The target was an HTH deoR-type domain-containing protein from Eubacteriales, and the binder was an antibody Fv. The site was a largely helical surface that mixed basic, acidic and nonpolar side chains.

Target sequence: MSPSERRSAILRLLCKRRHETATNLAEEFGVSERTIRADLVILSCYYPIQVLRGRYGGGASLPNWFHMESKTLSPKQEALLRKLRGTLDGDDLQVLNSILAQFALYWEYR

Starting design: VH: QVQLQESGPGLVKPSETLSLTCTVSGFSVSRNYWHWVRQAPGKGLEWLGVIDSGGSTAYNTPFTSRLTISVDTSKNQFSLKLSSVTAADTAVYYCARGMGYLILHWGQGTLVTVSS VL: EIVLTQSPDFQSVTPKEKVTITCRASQSVEIMLHWYQQKPDQSPKLLIKHASTLLSGIPSRFSGSGSGTDFTLTINSLEAEDAATYYCQQGDSIPLTFGQGTKLEIK

Folding the sequences together gives this model.
């Protein structure tokens, strides 16, 4: 298994399990914990993976709002767009509202 | 070496609770994933459920109302309770250690017969 | 639930021949597909993890390939001790599921 294939598999695991320790990932993939921690740092550059240190050897978590096959706004992105609504009018406000309607997780809940 | 051994009654009456214990040696039950899998005579493997190192459980859909998996860290054991059994629950029951959802170490299996 | 369909259900083979067993998933499991060997009256034994990674101590005549939905276990030169039932298992999504099994016998 190449490093690229391993990193893709780690990402998919985190999407399903939401958290995992570096120790368990190292055993699962047959590599060192140092290798797993390097993989998690690389993945955290592109995905909202929180790299954890602490009890049980650290690891990683992925927030529940993130889904690989969903294109939704992050909480920070949504908050920024909601703030900007107050500065827009006319066609620009309509376009911004359409962005929120299409990509914000809870827009349709009022 | 990691070793797992199932123990419990080989015969259970219908409507009663099937109770099995897995004794783990060579590895701490407080880490990793602990699975139960069964195999009816002459049939294939059926996954029952798992408990993770944080104590969270997941059960196969038909068993969600009847199945309980638990851990006893002081004895280095994990357990299965399956309530309201019928003849359809007759099987060899395996306990197993998972690397997540990949099952690496299997117990020897114990036959449990549900009969009056 | 992800259904795994193995083919064939049964195969009788001559020693030294190449054997191919397939496993098809009802939806993508990417590489989270694992292969087990079970001999009569024994516990299953993990052969291959993550579609293609051979476990330590497993003979090199065993190999696995595939990703997504279509997977293959190959035994390049069958030995007598390879007579067993083979299962694929997906570890991508709860509930975990197994294929129905493929029984290999020696002629």
């Amino acid at each position: 298994m190449s490093p690229s294939e391993r990193r893709s598999a780690i990402l998919r695991l985190l999407c399903k399990r939401r958290h995992e320790t570096a120790t368990n990932l190292a055993e699962e993939f047959g590599v060192s914990e140092r290798t797993i921690r390097a993989d998690l740092v690389i993945l955290s550059c592109y995905y909202p993976i929180q790299v954890l240190r602490g009890r049980y050897g650290g690891g990683a978590s992925l927030p529940n709002w993130f889904h690989m096959e969903s294109k939704t706004l992050s909480p920070k992105q949504e908050a920024l767009l909601r703030k900007l609504r107050g500065t827009l009018d006319g066609d620009d406000l309509q376009v911004l509202n359409s962005i929120l309607a299409q990509f914000a997780l809870y827009w349709e809940y009022r | 070496q990691v070793q797992l051994q199932e123990s419990g009654p080989g015969l259970v009456k219908p409507s009663e609770t099937l109770s099995l214990t897995c004794t783990v040696s060579g590895f701490s039950v407080s880490r990793n994933y602990w699975h139960w899998v069964r195999q009816a005579p002459g049939k294939g493997l059926e996954w029952l459920g798992v408990i993770d190192s944080g104590g969270s459980t997941a059960y196969n859909t038909p068993f969600t109302s009847r199945l309980t998996i638990s851990v006893d860290t002081s004895k280095n054991q994990f357990s299965l309770k399956l309530s309201s059994v019928t003849a359809a629950d007759t099987a060899v029951y395996y306990c197993a250690r998972g690397m997540g959802y990949l099952i690496l170490h299997w117990g020897q299996g114990t036959l449990v017969t549900v009969s009056s | 639930e992800i259904v795994l369909t193995q083919s064939p259900d049964f195969q009788s083979v001559t020693p030294k021949e190449k054997v191919t067993i397939t496993c098809r998933a009802s939806q993508s499991v990417e590489i989270m597909l694992h292969w087990y060997q079970q001999k009569p009256d024994q516990s299953p034994k993990l052969l291959i993890k993550h579609a293609s990674t051979l476990l330590s101590g497993i003979p090199s005549r065993f190999s696995g390939s595939g990703s997504g939905t279509d997977f293959t276990l190959t035994i390049n030169s069958l030995e007598a001790e390879d007579a067993a039932t083979y299962y694929c298992q997906q570890g991508d999504s709860i509930p975990l599921t197994f294929g129905q099994g493929t029984k290999l016998e020696i002629k």

All structures and binding outcomes described here were computed rather than measured. Residues are numbered sequentially along each chain, not by an antibody scheme.

## Round 1: heavy-chain Met99

The first variant had lysine in place of heavy-chain Met99, which lay against target Glu27 and Glu28. Relative to the start, it weakened the predicted association and was dropped. No reliable bound arrangement emerged to explain why a positive charge did not help beside two acids.

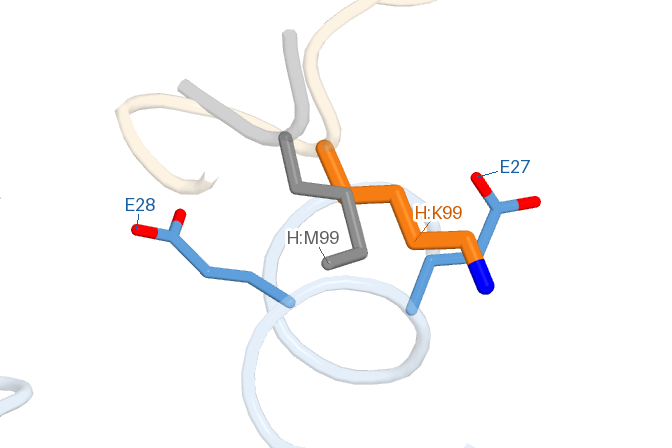
Lysine (orange) in place of heavy-chain Met99 (gray), with target Glu27 and Glu28 (blue). Only one of the repeated predictions is pictured each time, with dashes for its possible hydrogen bonds; the text follows the consensus of the predictions, so the two can differ.

## Round 2: heavy-chain Asn32

Glycine was put in place of heavy-chain Asn32, which hydrogen-bonded to target Asn24 and Glu27. The modelled interaction was strengthened, and this variant became the working design. Glycine only grazed target Asn24, while light-chain His50 gained a hydrogen bond to target Glu28. Removing the side chain may have let the Fv settle more favorably.

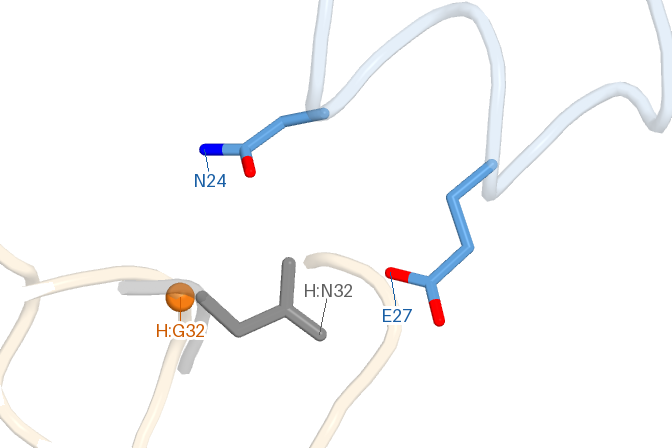
Glycine in place of heavy-chain Asn32, with target Asn24 and Glu27.

## Round 3: light-chain Asp92

Tyrosine was tried in place of light-chain Asp92, which formed salt bridges with target Arg12 and Lys16. With it, the Fv was expected to bind far less tightly, so aspartate stayed. The variant could not be placed reliably on the target, but lost charge pairing was a plausible cause.

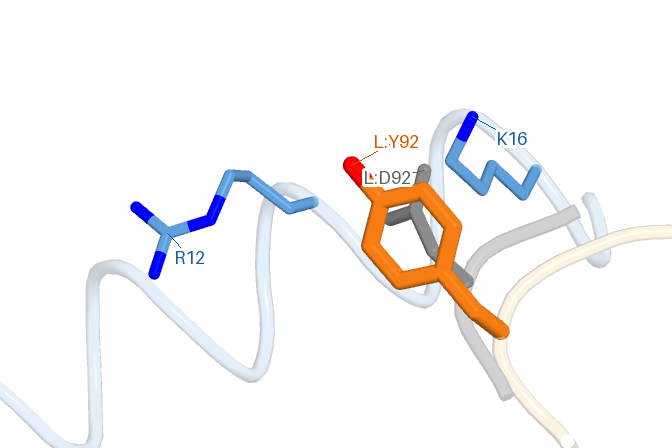
Tyrosine in place of light-chain Asp92, with target Arg12 and Lys16.

## Round 4: heavy-chain Tyr101 and light-chain Glu30

This round combined glutamate in place of heavy-chain Tyr101, which rested on target Arg17, with alanine in place of light-chain Glu30, which lay against target Arg12 in a salt bridge. The pair lowered predicted binding and was discarded.

The new glutamate paired with target Arg17 but sat near the like charge of target Glu28, and alanine still touched target Arg12. Light-chain Asp92 gained a backbone hydrogen bond to target Lys16, while light-chain His50 lost its bond to target Glu28. Repulsion and loss of the ring may have contributed, though neither substitution was tested alone.

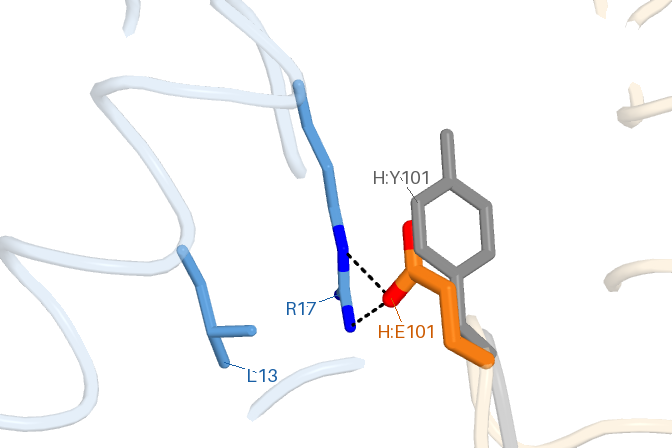
Glutamate in place of heavy-chain Tyr101, with target Leu13 and Arg17.

## Round 5: heavy-chain Leu102

Isoleucine went in place of heavy-chain Leu102, which scarcely reached target Glu28. In silico, the substitution raised affinity, and it was carried forward. Isoleucine fitted against that glutamate, suggesting that branching nearer the backbone put the same bulk to better use.

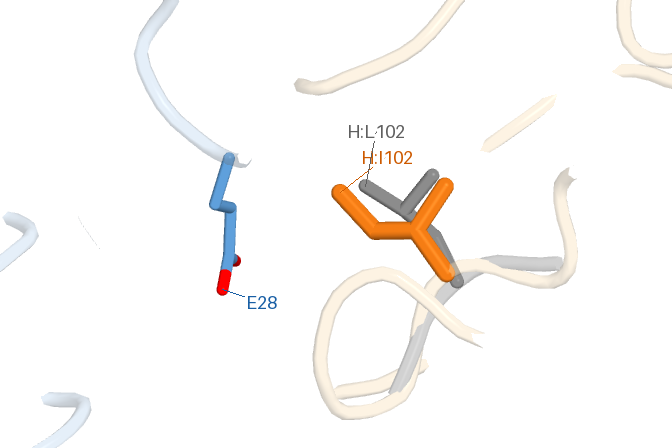
Isoleucine in place of heavy-chain Leu102, with target Glu28.

## Round 6: light-chain Glu30 and Met32

The light chain received serine in place of Glu30, the salt-bridge partner of target Arg12, and phenylalanine in place of Met32, which touched target Ala9. The computed association was favored over that of the working design, and both were kept.

Serine stayed against target Arg12 without the salt bridge, while phenylalanine spanned target Ala9, Arg12 and Leu13. The ring's broader coverage of this helical patch probably helped, although the two effects were not separated.

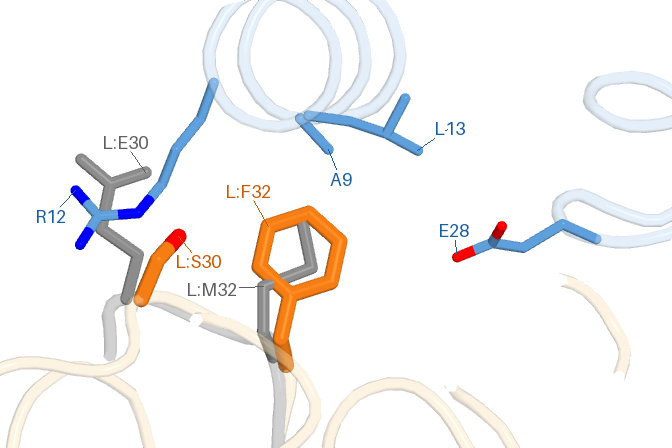
Phenylalanine in place of light-chain Met32 and serine in place of light-chain Glu30, with target Ala9, Arg12, Leu13 and Glu28.

## Round 7: light-chain Asp92

Phenylalanine was tried in place of light-chain Asp92, which still bridged target Arg12 and Lys16. It weakened the predicted association and was dropped. The ring lay on target Lys16, but light-chain Ser28 and Ser93 lost their hydrogen bonds, and light-chain Ser30 its contact with target Arg12. As in round 3, an acid appeared to suit this basic pair better than a ring.

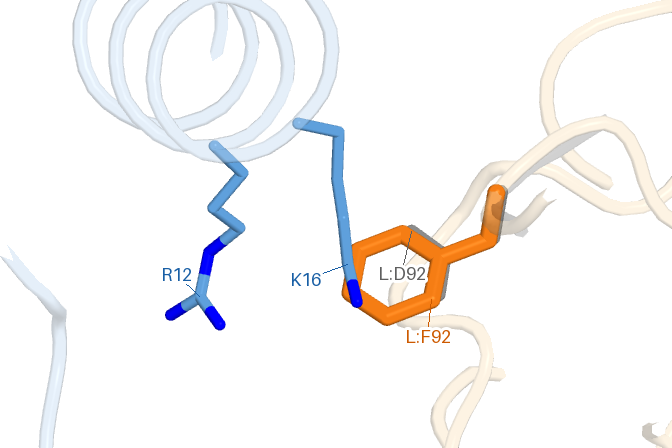
Phenylalanine in place of light-chain Asp92, with target Arg12 and Lys16.

## Round 8: light-chain Phe32

Valine was put in place of light-chain Phe32, which covered target Ala9, Arg12 and Leu13. In this variant the modelled interaction was weakened, so phenylalanine stayed. Valine made no lasting contact, probably being too short, and light-chain His50 lost its hydrogen bond to target Glu28.

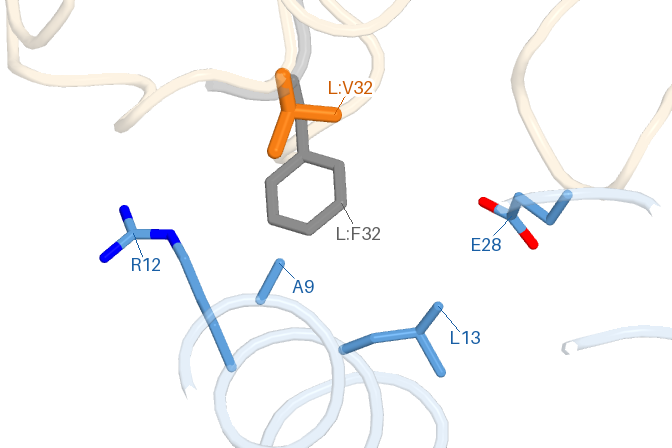
Valine in place of light-chain Phe32, with target Ala9, Arg12, Leu13 and Glu28.

## Round 9: heavy-chain Tyr101

Serine went in place of heavy-chain Tyr101, which rested on target Arg17. With serine, the Fv was expected to bind much less tightly, and tyrosine was retained. Serine hardly reached the arginine, suggesting that a broad surface against it mattered more than a hydroxyl group.

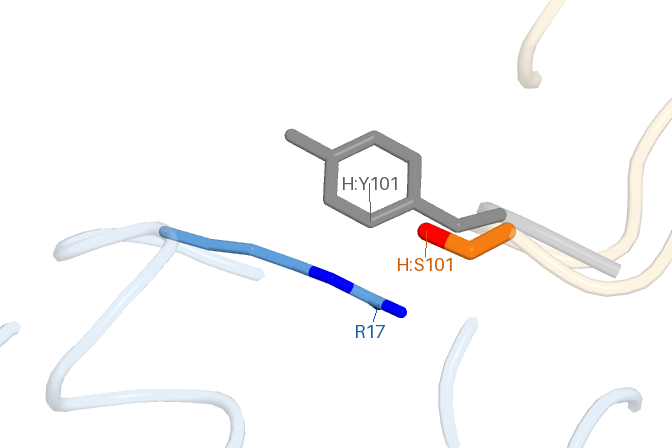
Serine in place of heavy-chain Tyr101, with target Arg17.

## Round 10: heavy-chain Arg97

Glutamate was tried in place of heavy-chain Arg97, which formed a salt bridge with target Glu27. Here the charge reversal lowered predicted binding and was discarded. The new side chain had no persistent target contact, so the lost bridge was the likely cost.

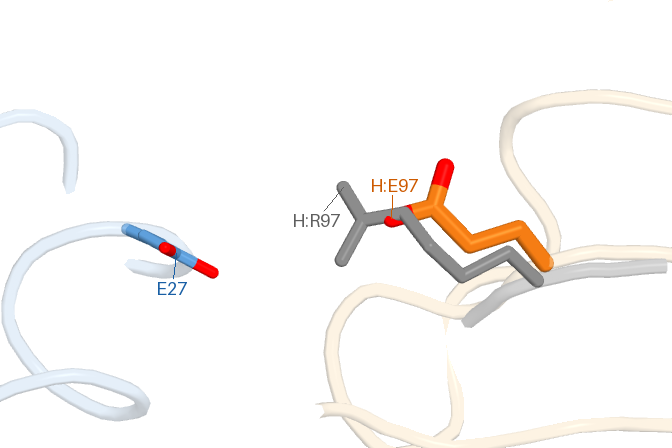
Glutamate in place of heavy-chain Arg97, with target Glu27.

## Round 11: heavy-chain Gly100 and light-chain Ser30

This variant had tyrosine in place of heavy-chain Gly100, which skimmed target Arg17 and Glu28, and valine in place of light-chain Ser30, which touched target Arg12. In silico, the pair lowered affinity sharply, and neither was kept.

Tyrosine met target Arg17 and valine met target Arg12, but light-chain Ile31 left target Ala9. Bulk at the glycine position may have strained its loop, although the contacts did not settle which substitution was responsible.

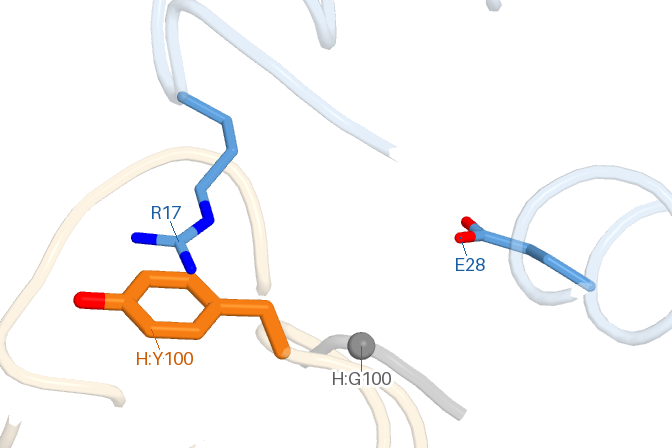
Tyrosine in place of heavy-chain Gly100, with target Arg17 and Glu28.

## Round 12: heavy-chain Tyr33 and light-chain His50

Aspartate in place of heavy-chain Tyr33 was combined with glutamate in place of light-chain His50. The tyrosine had touched and hydrogen-bonded to target Glu20, and the histidine had contacted target Met1, Glu28 and Phe29, bonding to the glutamate.

The computed association was strongly disfavored, and the working design stood. No dependable bound arrangement was obtained. Both substitutions put acids where target acids had been engaged, so repulsion at either position was plausible.

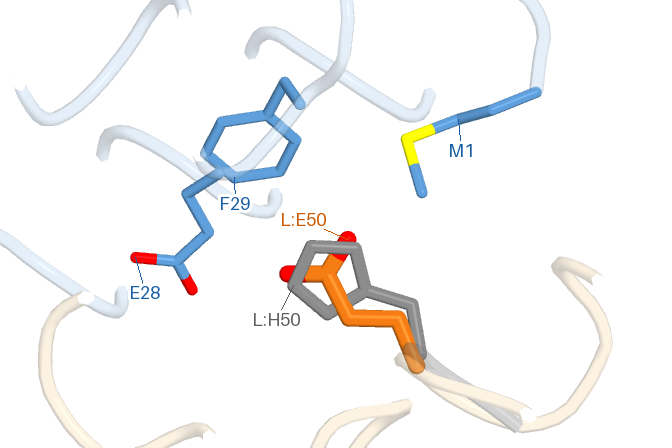
Glutamate in place of light-chain His50, overlaid on the earlier design's pose, with target Met1, Glu28 and Phe29.

## Round 13: light-chain Phe32

Leucine was put in place of light-chain Phe32, which spanned target Ala9, Arg12 and Leu13. It weakened the predicted association and was dropped. Leucine reached target Arg12 and Leu13 but not Ala9, and light-chain His50 lost its hydrogen bond to target Glu28. The patch seemed to reward the ring's breadth beyond hydrophobicity alone.

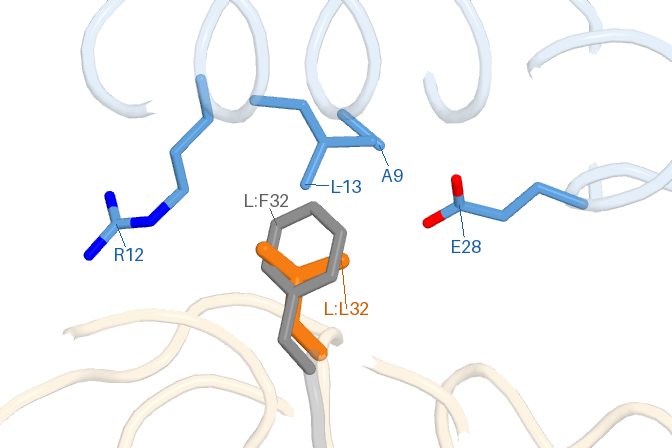
Leucine in place of light-chain Phe32, with target Ala9, Arg12, Leu13 and Glu28.

## Round 14: heavy-chain Tyr101

Histidine went in place of heavy-chain Tyr101, the partner of target Arg17. The modelled interaction was roughly preserved, and the working design kept tyrosine. Histidine also lay against the arginine, suggesting that either flat ring could serve.

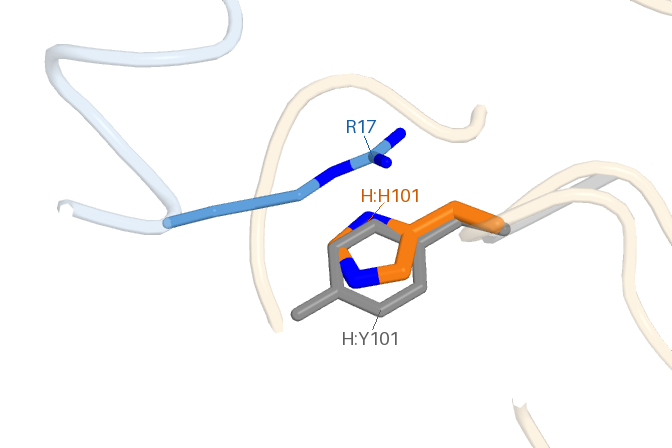
Histidine in place of heavy-chain Tyr101, with target Arg17.

## Round 15: heavy-chain Arg97

Glycine was tried in place of heavy-chain Arg97, which paired with target Glu27. With glycine, the Fv was expected to bind far less tightly, so arginine stayed. Stable target contact at this position was again lost. The contacts did not explain the larger penalty than with glutamate, though added loop flexibility was a possibility.

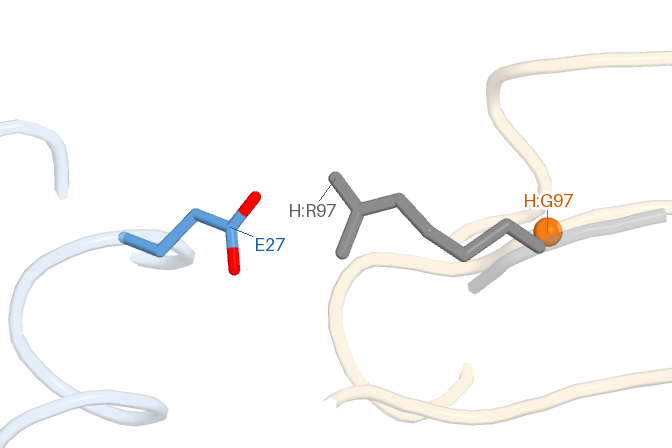
Glycine in place of heavy-chain Arg97, with target Glu27.

## Round 16: light-chain Val29

Tryptophan was put in place of light-chain Val29, which only brushed target Arg12. Here the substitution lowered predicted binding and was discarded. Tryptophan's contact was equally marginal, and light-chain Ser28 lost its backbone hydrogen bond to that arginine, perhaps because the bulk shifted the loop.

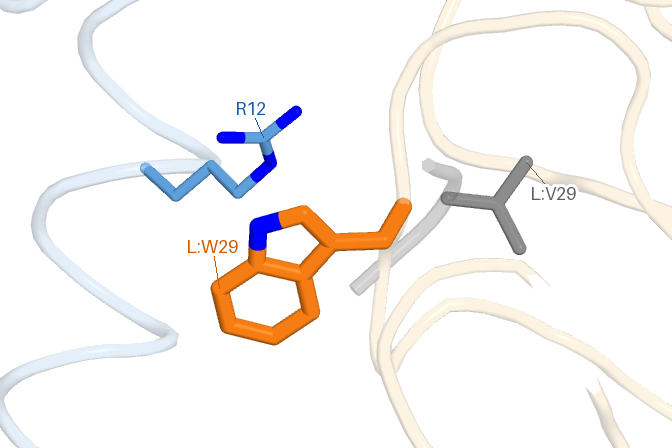
Tryptophan in place of light-chain Val29, with target Arg12.

## Round 17: light-chain Ser30

Glycine went in place of light-chain Ser30, which lay against target Arg12. In silico, affinity was essentially unaltered, and serine was retained. Glycine only grazed the arginine, implying that serine's contact contributed little.

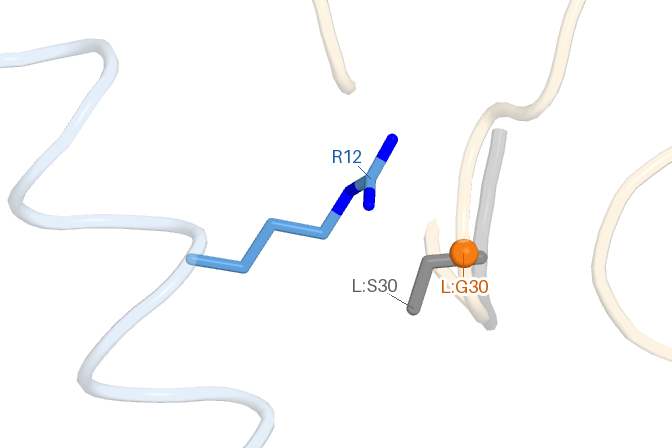
Glycine in place of light-chain Ser30, with target Arg12.

## Final design and target preferences

The best design was the working design from round 6, carrying heavy-chain Gly32 and Ile102 and light-chain Ser30 and Phe32. It was predicted to bind far better than the start, and its interface was modelled with confidence.

Final design: VH: QVQLQESGPGLVKPSETLSLTCTVSGFSVSRGYWHWVRQAPGKGLEWLGVIDSGGSTAYNTPFTSRLTISVDTSKNQFSLKLSSVTAADTAVYYCARGMGYIILHWGQGTLVTVSS VL: EIVLTQSPDFQSVTPKEKVTITCRASQSVSIFLHWYQQKPDQSPKLLIKHASTLLSGIPSRFSGSGSGTDFTLTINSLEAEDAATYYCQQGDSIPLTFGQGTKLEIK

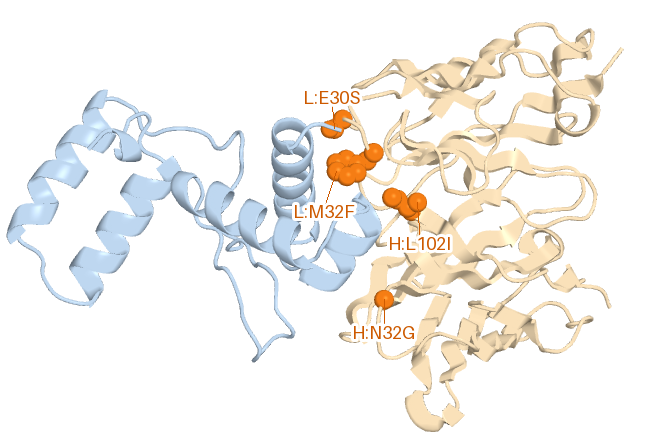
The final complex, with the target pale blue, the binder pale orange and side chains differing from the start as orange spheres.

The predictions favored charge pairing at two positions: light-chain Asp92 against target Arg12 and Lys16, and heavy-chain Arg97 against target Glu27. They favored rings at two others: phenylalanine at light-chain 32, over target Ala9, Arg12 and Leu13, and tyrosine or histidine at heavy-chain 101, against target Arg17. Beside target Glu27 and Glu28, nonpolar heavy-chain Met99 and Ile102 were preferred, as was glycine at nearby heavy-chain 32. Serine or glycine sufficed at light-chain 30. Heavy-chain Tyr33 and light-chain His50 supplied hydrogen bonds to target acids, though they were only tested together.

The predictions disfavored removing either key charge pair, replacing the two rings with the non-aromatic residues tried, lysine at heavy-chain 99 and tryptophan at light-chain 29. On evidence from paired substitutions only, they also argued against bulk at heavy-chain 100 and new acids near target Glu20 or Glu28.